User: The target is a bacterial chorismate mutase/prephenate dehydratase, possibly just one domain.

Target sequence: MKIDLLRQKIDKIDAKLVELIGKRFYISEQIGVIKKREGVKVFDKKREGDVMKSVEGLAKKVGIGEKVIEKIYKIILVESRKRQG

Starting antibody Fv, numbered sequentially along each chain: VH: DVQLQESGPSLVKPSQTLSLTCSVTGDSIAVDLLSWIRKFPGNRLEYMGYVYAEGETGYNPSLKSRISITRDTSKNQYYLDLNSVTTEDTATYYCANDWSGYWGQGTLVTVSA VL: DIVLTQSPATLSVTPGNSVSLSCRASQSVSNDLHWYQQKSHESPRLLIKYASWLMSGIPSRFRGRGRGTRFRLSINSVETEDFGMYFCQQIHSDPDTFGGGTKLEIK

Predicted starting complex, target first:
């Protein structure tokens, strides 16, 4: 199998990854609007713990190390909080 | 990848404020939320509270009137202040990151007249 | 607060034998329970997240199980490096709470 074909597959996957991340941030912005109207805190340690637990569980199923997925989702959660408030 | 290091006085007199610093080095992006936990003589552990890098805090209700957890983003440092200490506050104090399970080495603080 | 009760308080074992440590919660914590090892003069070391998820770099002789109110940490064929204190932690309900610990010592 040629490397160029595998690189083309990665490019398609990357396009999807960026699209999904963008959608997730857009939804975070919508959640932030609701939280502001209802006087709810943006920072929610329990909810973020549940997200981390969920993605770590998914990562284990596909062979991604827990440290790797934690770093990815820490960045996502930091940006998500910024977009909410 | 991340190192956490507690520092501060090892001896504090009753009624004073116990003040500790946690310094974060290495991959600081891995430490977004910092907690303070203490271990009493006899090995009992108590979760004291946390602070987000953005400054939002949560405290154990048993300490709520006495505890303050803060940070200085420019120094990658986190702080614990515990007011009006008694000998019952003698413990080894740790800073830790909740998500990754990284803990500092701990610092023993003795409260004694 | 959720009370975690660890038993036994001390467990003496000859290296090569297997042990099981107990952690009981005063109310259900689902699988939101972590296990730590702490040796003398060292930081706590996270062994197992969420009752059964073995951390990278932890030997496979460590195994966690349980859900709800009853949890166990098993160590198959204990090695001399395994002696020390073991703590459970619940992260289900604020504030986080810890068990009183089990000291694993050489027989």
């Amino acid at each position: 199998m040629k490397i160029d074909l595998l690189r083309q597959k990665i490019d398609k996957i990357d396009a999807k990854l960026v699209e999904l991340i963008g959608k997730r941030f857009y939804i975070s912005e919508q959640i932030g609007v609701i939280k502001k109207r209802e006087g709810v805190k943006v920072f929610d340690k329990k909810r973020e713990g549940d997200v981390m637990k969920s993605v770590e569980g998914l990562a284990k199923k596909v062979g991604i190390g827990e440290k790797v997925i934690e770093k990815i989702y820490k960045i996502i959660l930091v940006e998500s909080r910024k977009r909410q408030g | 990848d991340v190192q956490l290091q507690e520092s501060g006085p090892s001896l504090v007199k009753p009624s004073q404020t116990l003040s500790l610093t946690c310094s974060v080095t290495g991959d600081s992006i891995a430490v977004d939320l910092l907690s303070w936990i203490r271990k009493f003589p006899g090995n009992r552990l108590e979760y004291m509270g946390y602070v987000y890098a953005e400054g939002e805090t949560g405290y154990n209700p048993s300490l709520k009137s006495r505890i303050s957890i803060t940070r200085d983003t420019s120094k990658n440092q986190y702080y614990l202040d515990l007011n009006s200490v008694t000998t019952e506050d003698t413990a080894t104090y740790y800073c830790a990151n909740d998500w990754s399970g990284y803990w500092g080495q701990g610092t023993l603080v003795t409260v004694s007249a | 607060d959720i009370v975690l009760t660890q038993s036994p308080a001390t467990l003496s074992v000859t290296p090569g034998n297997s042990v099981s440590l107990s952690c009981r919660a005063s109310q259900s914590v689902s699988n939101d329970l972590h296990w730590y090892q702490q040796k003398s003069h060292e930081s706590p070391r996270l062994l197992i997240k969420y009752a059964s998820w073995l951390m990278s770099g932890i030997p496979s002789r460590f195994r966690g199980r349980g859900r709800g109110t009853r949890f166990r940490l098993s160590i198959n064929s204990v090695e001399t490096e395994d002696f020390g204190m073991y703590f459970c932690q619940q992260i289900h309900s604020d504030p986080d709470t810890f068990g009183g610990g089990t000291k694993l010592e050489i027989k």

Reply: Every structure and outcome here reflects a computed view of the interface rather than a laboratory measurement.

User: What happens with heavy-chain V31Y and W99F plus light-chain Y50D?

Reply: The trial is predicted to be strongly deleterious. Originally, the heavy-chain V31 backbone hydrogen-bonds to target K74, W99 in CDR-H3 rests against target E48 and G49, and light-chain Y50 lies along target K53. The variant has no reliable placement, so the cause is unclear, though reduced aromatic packing may contribute.

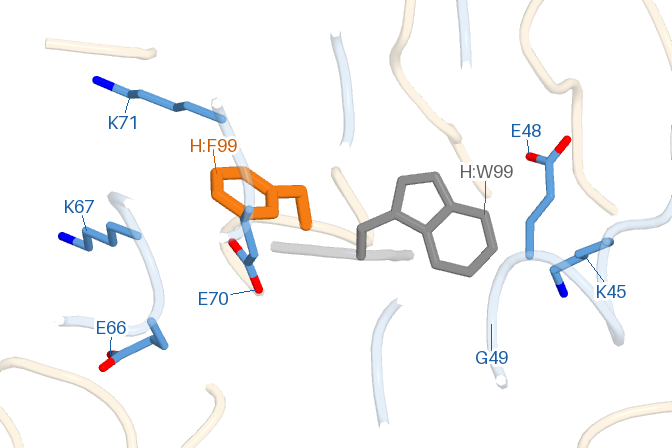
Heavy-chain W99F is overlaid on the earlier pose near target E48 and G49, with the old side chain gray, the new one orange and target residues blue. Throughout, dashed lines are the polar contacts of just the one model drawn; the text follows the consensus of the predictions, so the two can differ.

User: And light-chain M55Q with H92D?

Reply: This pair is predicted to be neutral, so the starting design remains the running best. D92 in CDR-L3 forms a salt bridge with target K46, which histidine only grazed, while Q55 in CDR-L2 gives up methionine's packing on target E66. Gain and loss may cancel.

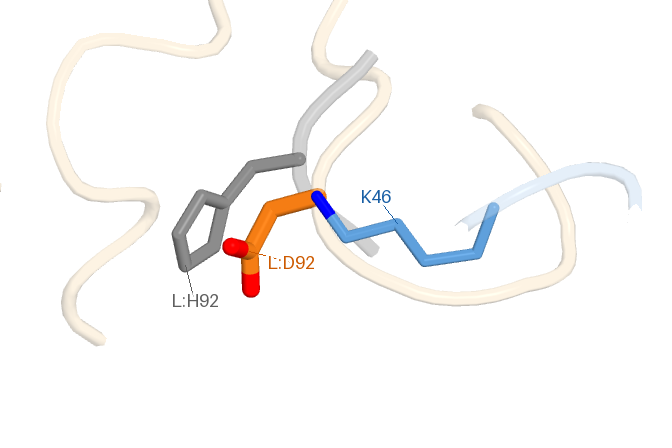
Light-chain H92D is shown beside target K46.

User: What about heavy-chain V31A, L33M and Y50I with light-chain N31R?

Reply: A strongly deleterious effect is predicted, with no dependable pose. Heavy-chain L33 and Y50 had packed on target K45, and V31 had a backbone bond to target K74. Light-chain N31 had hydrogen-bonded to target K53, which could repel an arginine.

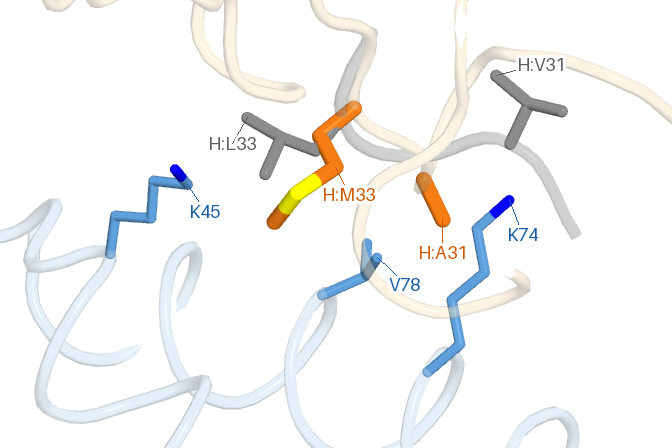
Heavy-chain V31A and L33M are overlaid on the earlier pose near target K45, K74 and V78.

User: How do heavy-chain A30Q, Y52P and E54F with light-chain Y50R fare?

Reply: They are predicted to be highly deleterious, leaving the pose uncertain. In CDR-H2, Y52 had packed on target F43, E48 and R81 and hydrogen-bonded to E48 and the K45 backbone, which proline cannot reproduce. Phenylalanine likewise cannot keep heavy-chain E54's salt bridge to target R81. Either loss could matter, as could replacing light-chain Y50.

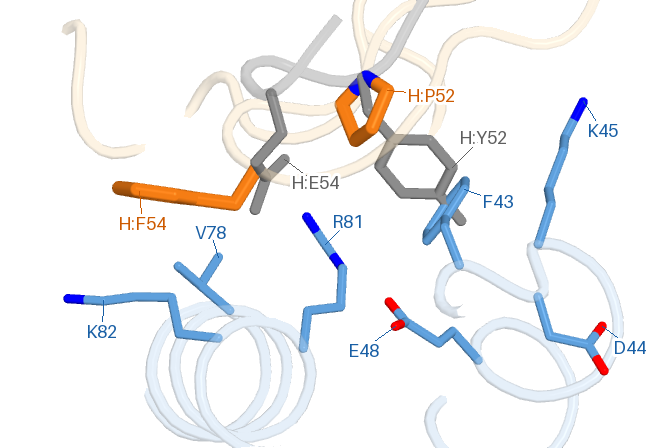
Heavy-chain Y52P and E54F are shown near target F43, K45, E48 and R81.

User: What do heavy-chain E56D and light-chain S56N do?

Reply: The prediction is strongly deleterious, and no convincing pose emerges. Heavy-chain E56 had paired with target K41 and packed on F43, while light-chain S56 had hydrogen-bonded to target E66. Aspartate keeps the charge but may lack the reach, although the mutations are not separated.

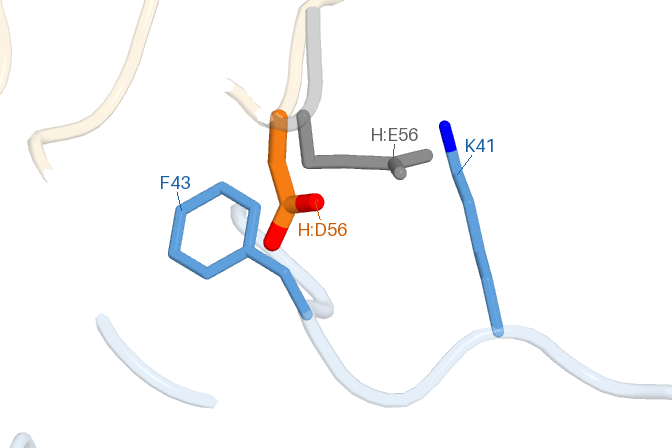
Heavy-chain E56D is shown with target K41 and F43.

User: How about heavy-chain Y50F and G101Q with light-chain N31D and W53R?

Reply: The set is predicted to be beneficial and becomes the running best. Light-chain D31 in CDR-L1 turns a hydrogen bond to target K53 into a salt bridge, plausibly helping. Light-chain R53 trades tryptophan's broad packing on that helix for a hydrogen bond to the target K53 backbone. Heavy-chain F50 still packs on target K45, and Q101 makes no lasting contact. No mutation earns sole credit.

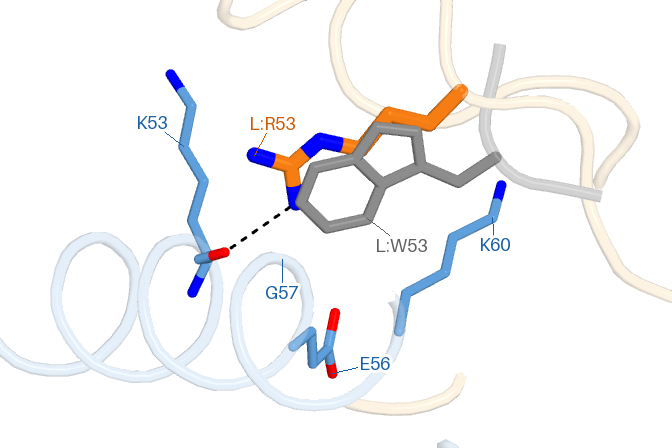
Light-chain W53R is shown against target K53, E56, G57 and K60.

User: What comes of heavy-chain Y102R and light-chain M55K?

Reply: These are predicted to be beneficial, and both join the running best. Their own contacts hardly explain it: R102 in CDR-H3 approaches the like-charged target K67, and K55 only brushes target E66. The gain may lie in CDR-H1, where V31 now packs on target K74 and V78 and D32 forms a salt bridge with K74.

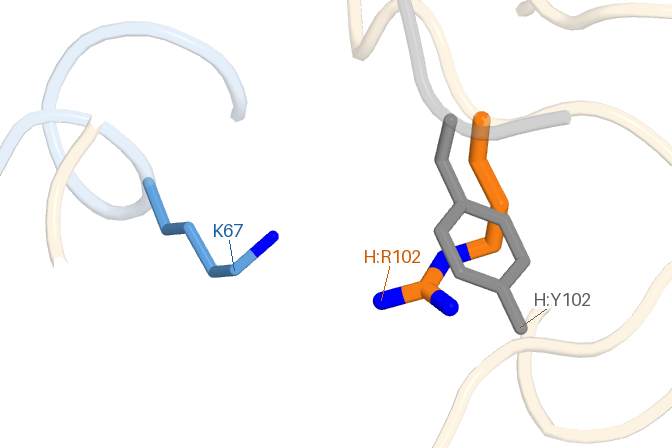
Heavy-chain Y102R is shown near target K67.

User: And heavy-chain D32E and R102D with light-chain D96W?

Reply: That combination is predicted to be deleterious. Heavy-chain E32 and light-chain W96 merely pack on target K74 and K45, respectively, where the aspartates formed salt bridges. Heavy-chain V31 also loses its packing. Together these losses may outweigh removing the positive charge near target K67.

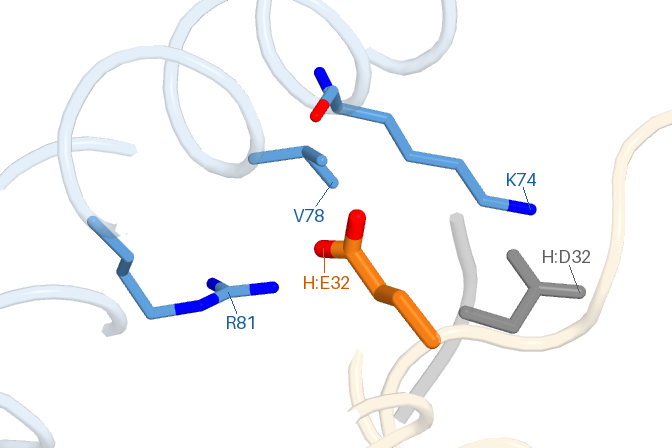
Heavy-chain D32E is shown with target K74, V78 and R81.

User: What about light-chain Y50R, S56R and D94T?

Reply: They are predicted to be severely deleterious, with no trustworthy placement. S56 and D94 had only skimmed the target, whereas Y50 in CDR-L2 packed on target K53. Putting a positive charge beside that lysine is one possible cause.

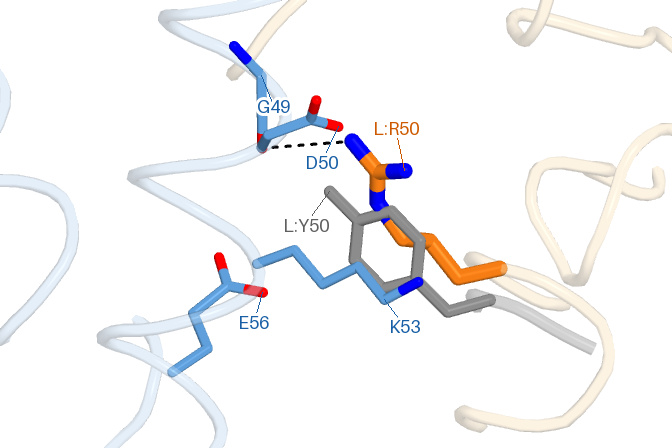
Light-chain Y50R is shown near target D50, K53 and E56.

User: What if heavy-chain F50Y accompanies light-chain K55E?

Reply: A deleterious result is predicted. The restored tyrosine packs on target F43 as well as K45, but light-chain E55 sits near target E66, and light-chain framework K49 loses its salt bridge to that glutamate. Repulsion could be responsible, though heavy-chain Y52 also loses its bond to the target K45 backbone.

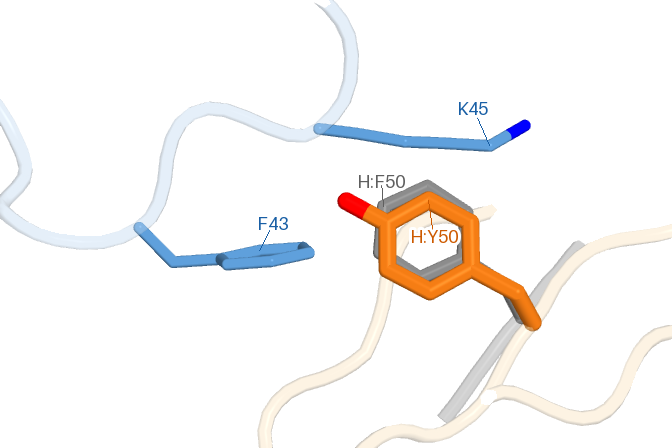
Heavy-chain F50Y is shown against target F43 and K45.

User: How do light-chain D31I and K55G compare?

Reply: They are predicted to be strongly deleterious. I31 packs on target K53 but cannot pair with its charge, and G55 loses the slight contact with target E66. The bond from heavy-chain Y52 to the target K45 backbone disappears too. Added packing elsewhere apparently fails to compensate.

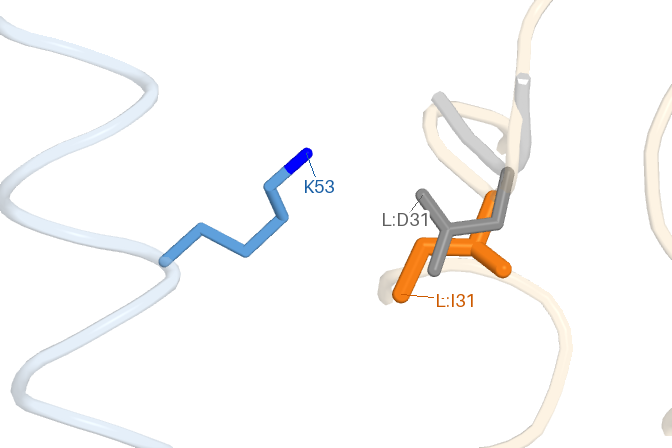
Light-chain D31I is shown beside target K53.

User: And heavy-chain V31P and Y52G with light-chain Y50F and D96E?

Reply: This trial is predicted to be highly deleterious and yields no reliable pose. Glycine removes the heavy-chain ring that lay on target F43 and R81, and proline may distort CDR-H1 beside target K74 and V78. The subtler light-chain mutations, beside target K53 and K45, cannot be judged separately.

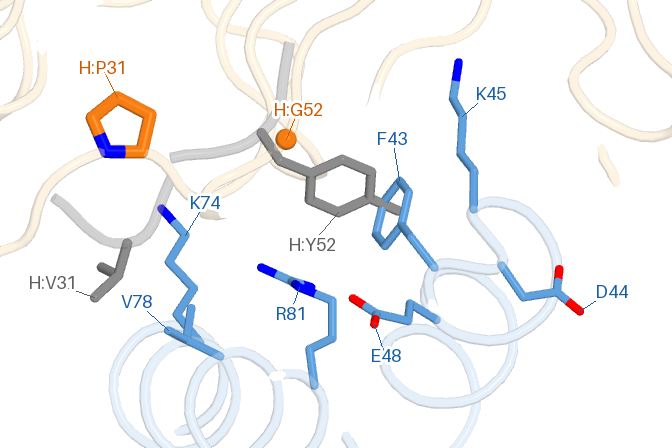
Heavy-chain Y52G and V31P are shown near target F43, K74, V78 and R81.

User: What happens with light-chain D31N and I91P?

Reply: The predicted effect is strongly deleterious. N31 reduces the salt bridge with target K53 to a hydrogen bond, again suggesting that charge matters here. P91 grazes target K46 just as isoleucine did, but it could strain CDR-L3, so the blame remains uncertain.

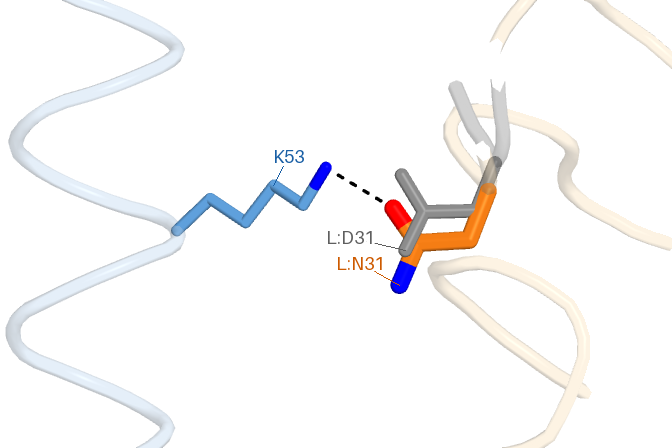
Light-chain D31N is shown next to target K53.

User: How about heavy-chain D32S with light-chain D32S, Y50R and D96Q?

Reply: These are predicted to be severely deleterious, without a credible pose. Heavy-chain D32 had paired with target K74, light-chain D32 with target K46 and K53, and light-chain D96 with target K45. Removing those acids while replacing tyrosine with arginine probably suits this lysine-rich surface poorly.

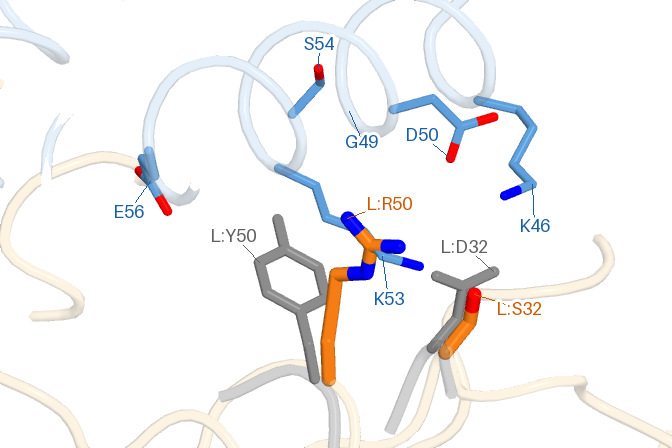
Light-chain Y50R and D32S are overlaid on the earlier pose near target K46, D50 and K53.

User: What do heavy-chain L33I and light-chain H92Y and D94E do?

Reply: They are predicted to be beneficial, giving a new running best. Heavy-chain I33 in CDR-H1 touches target K45 more lightly than leucine did. In CDR-L3, Y92 and E94 still only skim target K46 and K45, and D96 loses its salt bridge to K45. The contacts do not explain the gain.

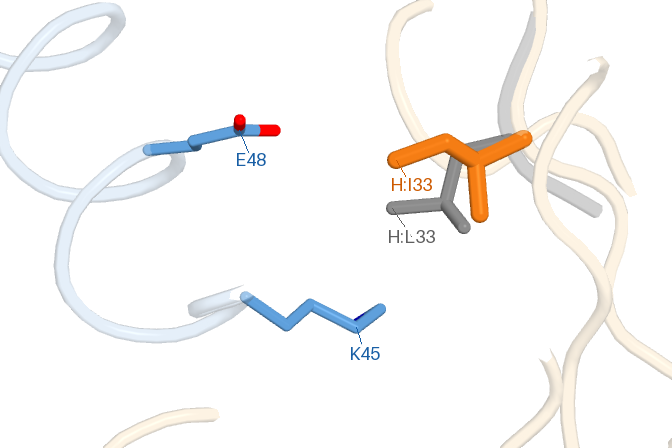
Heavy-chain L33I is shown near target K45 and E48.

User: And heavy-chain V31D and E56D with light-chain Y50K?

Reply: A strongly deleterious outcome is predicted, with the pose unresolved. Heavy-chain D31 puts a charge where valine packed on target K74 and V78, D56 shortens the partner of target K41, and light-chain K50 replaces the ring against target K53. Any of these could contribute.

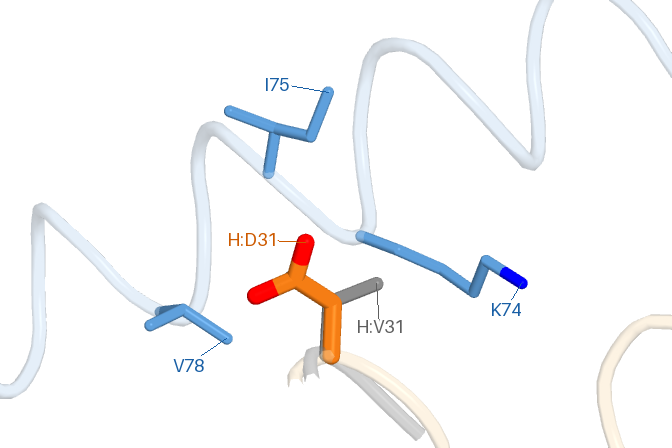
Heavy-chain V31D is overlaid on the earlier pose beside target K74, I75 and V78.

User: What about heavy-chain S100T with light-chain D31G and D32M?

Reply: The trial is predicted to be deleterious. Heavy-chain T100 gains a backbone hydrogen bond to target E70, and light-chain M32 packs on target G49. However, the CDR-L1 salt bridges to target K46 and K53 vanish, which probably costs more.

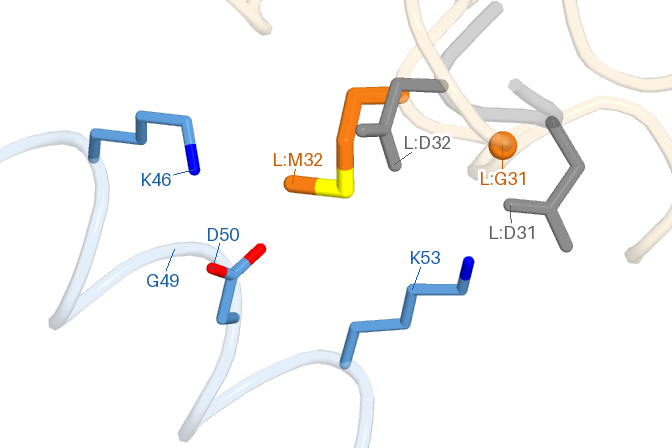
Light-chain D32M and D31G are shown near target K46, G49 and K53.

User: Which design is best overall?

Reply: It carries heavy-chain L33I, Y50F, G101Q and Y102R with light-chain N31D, W53R, M55K, H92Y and D94E. It is predicted to be much better than the start, with moderate confidence in its interface.

Final sequence: VH: DVQLQESGPSLVKPSQTLSLTCSVTGDSIAVDILSWIRKFPGNRLEYMGFVYAEGETGYNPSLKSRISITRDTSKNQYYLDLNSVTTEDTATYYCANDWSQRWGQGTLVTVSA VL: DIVLTQSPATLSVTPGNSVSLSCRASQSVSDDLHWYQQKSHESPRLLIKYASRLKSGIPSRFRGRGRGTRFRLSINSVETEDFGMYFCQQIYSEPDTFGGGTKLEIK

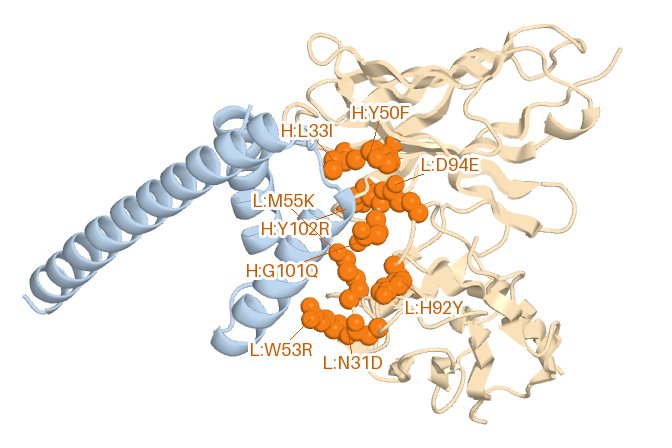
The final complex shows the target in pale blue, the binder in pale orange and side chains differing from the start as orange spheres.

User: What does this target want from a binder?

Reply: The predictions favor acids facing its basic residues: light-chain D31 and D32 at target K53, with D32 also reaching K46, and heavy-chain D32, E54, E56 and D98 at target K74, R81, K41 and K45, respectively. Target E56 and E66 instead suit positive partners, with light-chain K49 reaching both and K55 pairing with E66 in the final model.

They also favor retaining the packing residues: heavy-chain V31 on target K74 and V78, F50 on K45, Y52 on F43 and R81, and W99 among E48, M52, E70, K74 and L77. Light-chain Y50 on target K53 also appears worth keeping, since every trial replacing it loses a reliable pose.

The predictions discourage removing the CDR-L1 acids, shortening heavy-chain E56, stripping the ring from heavy-chain Y52 or placing an acid beside target E66. Because every trial combines mutations, these preferences remain inferences.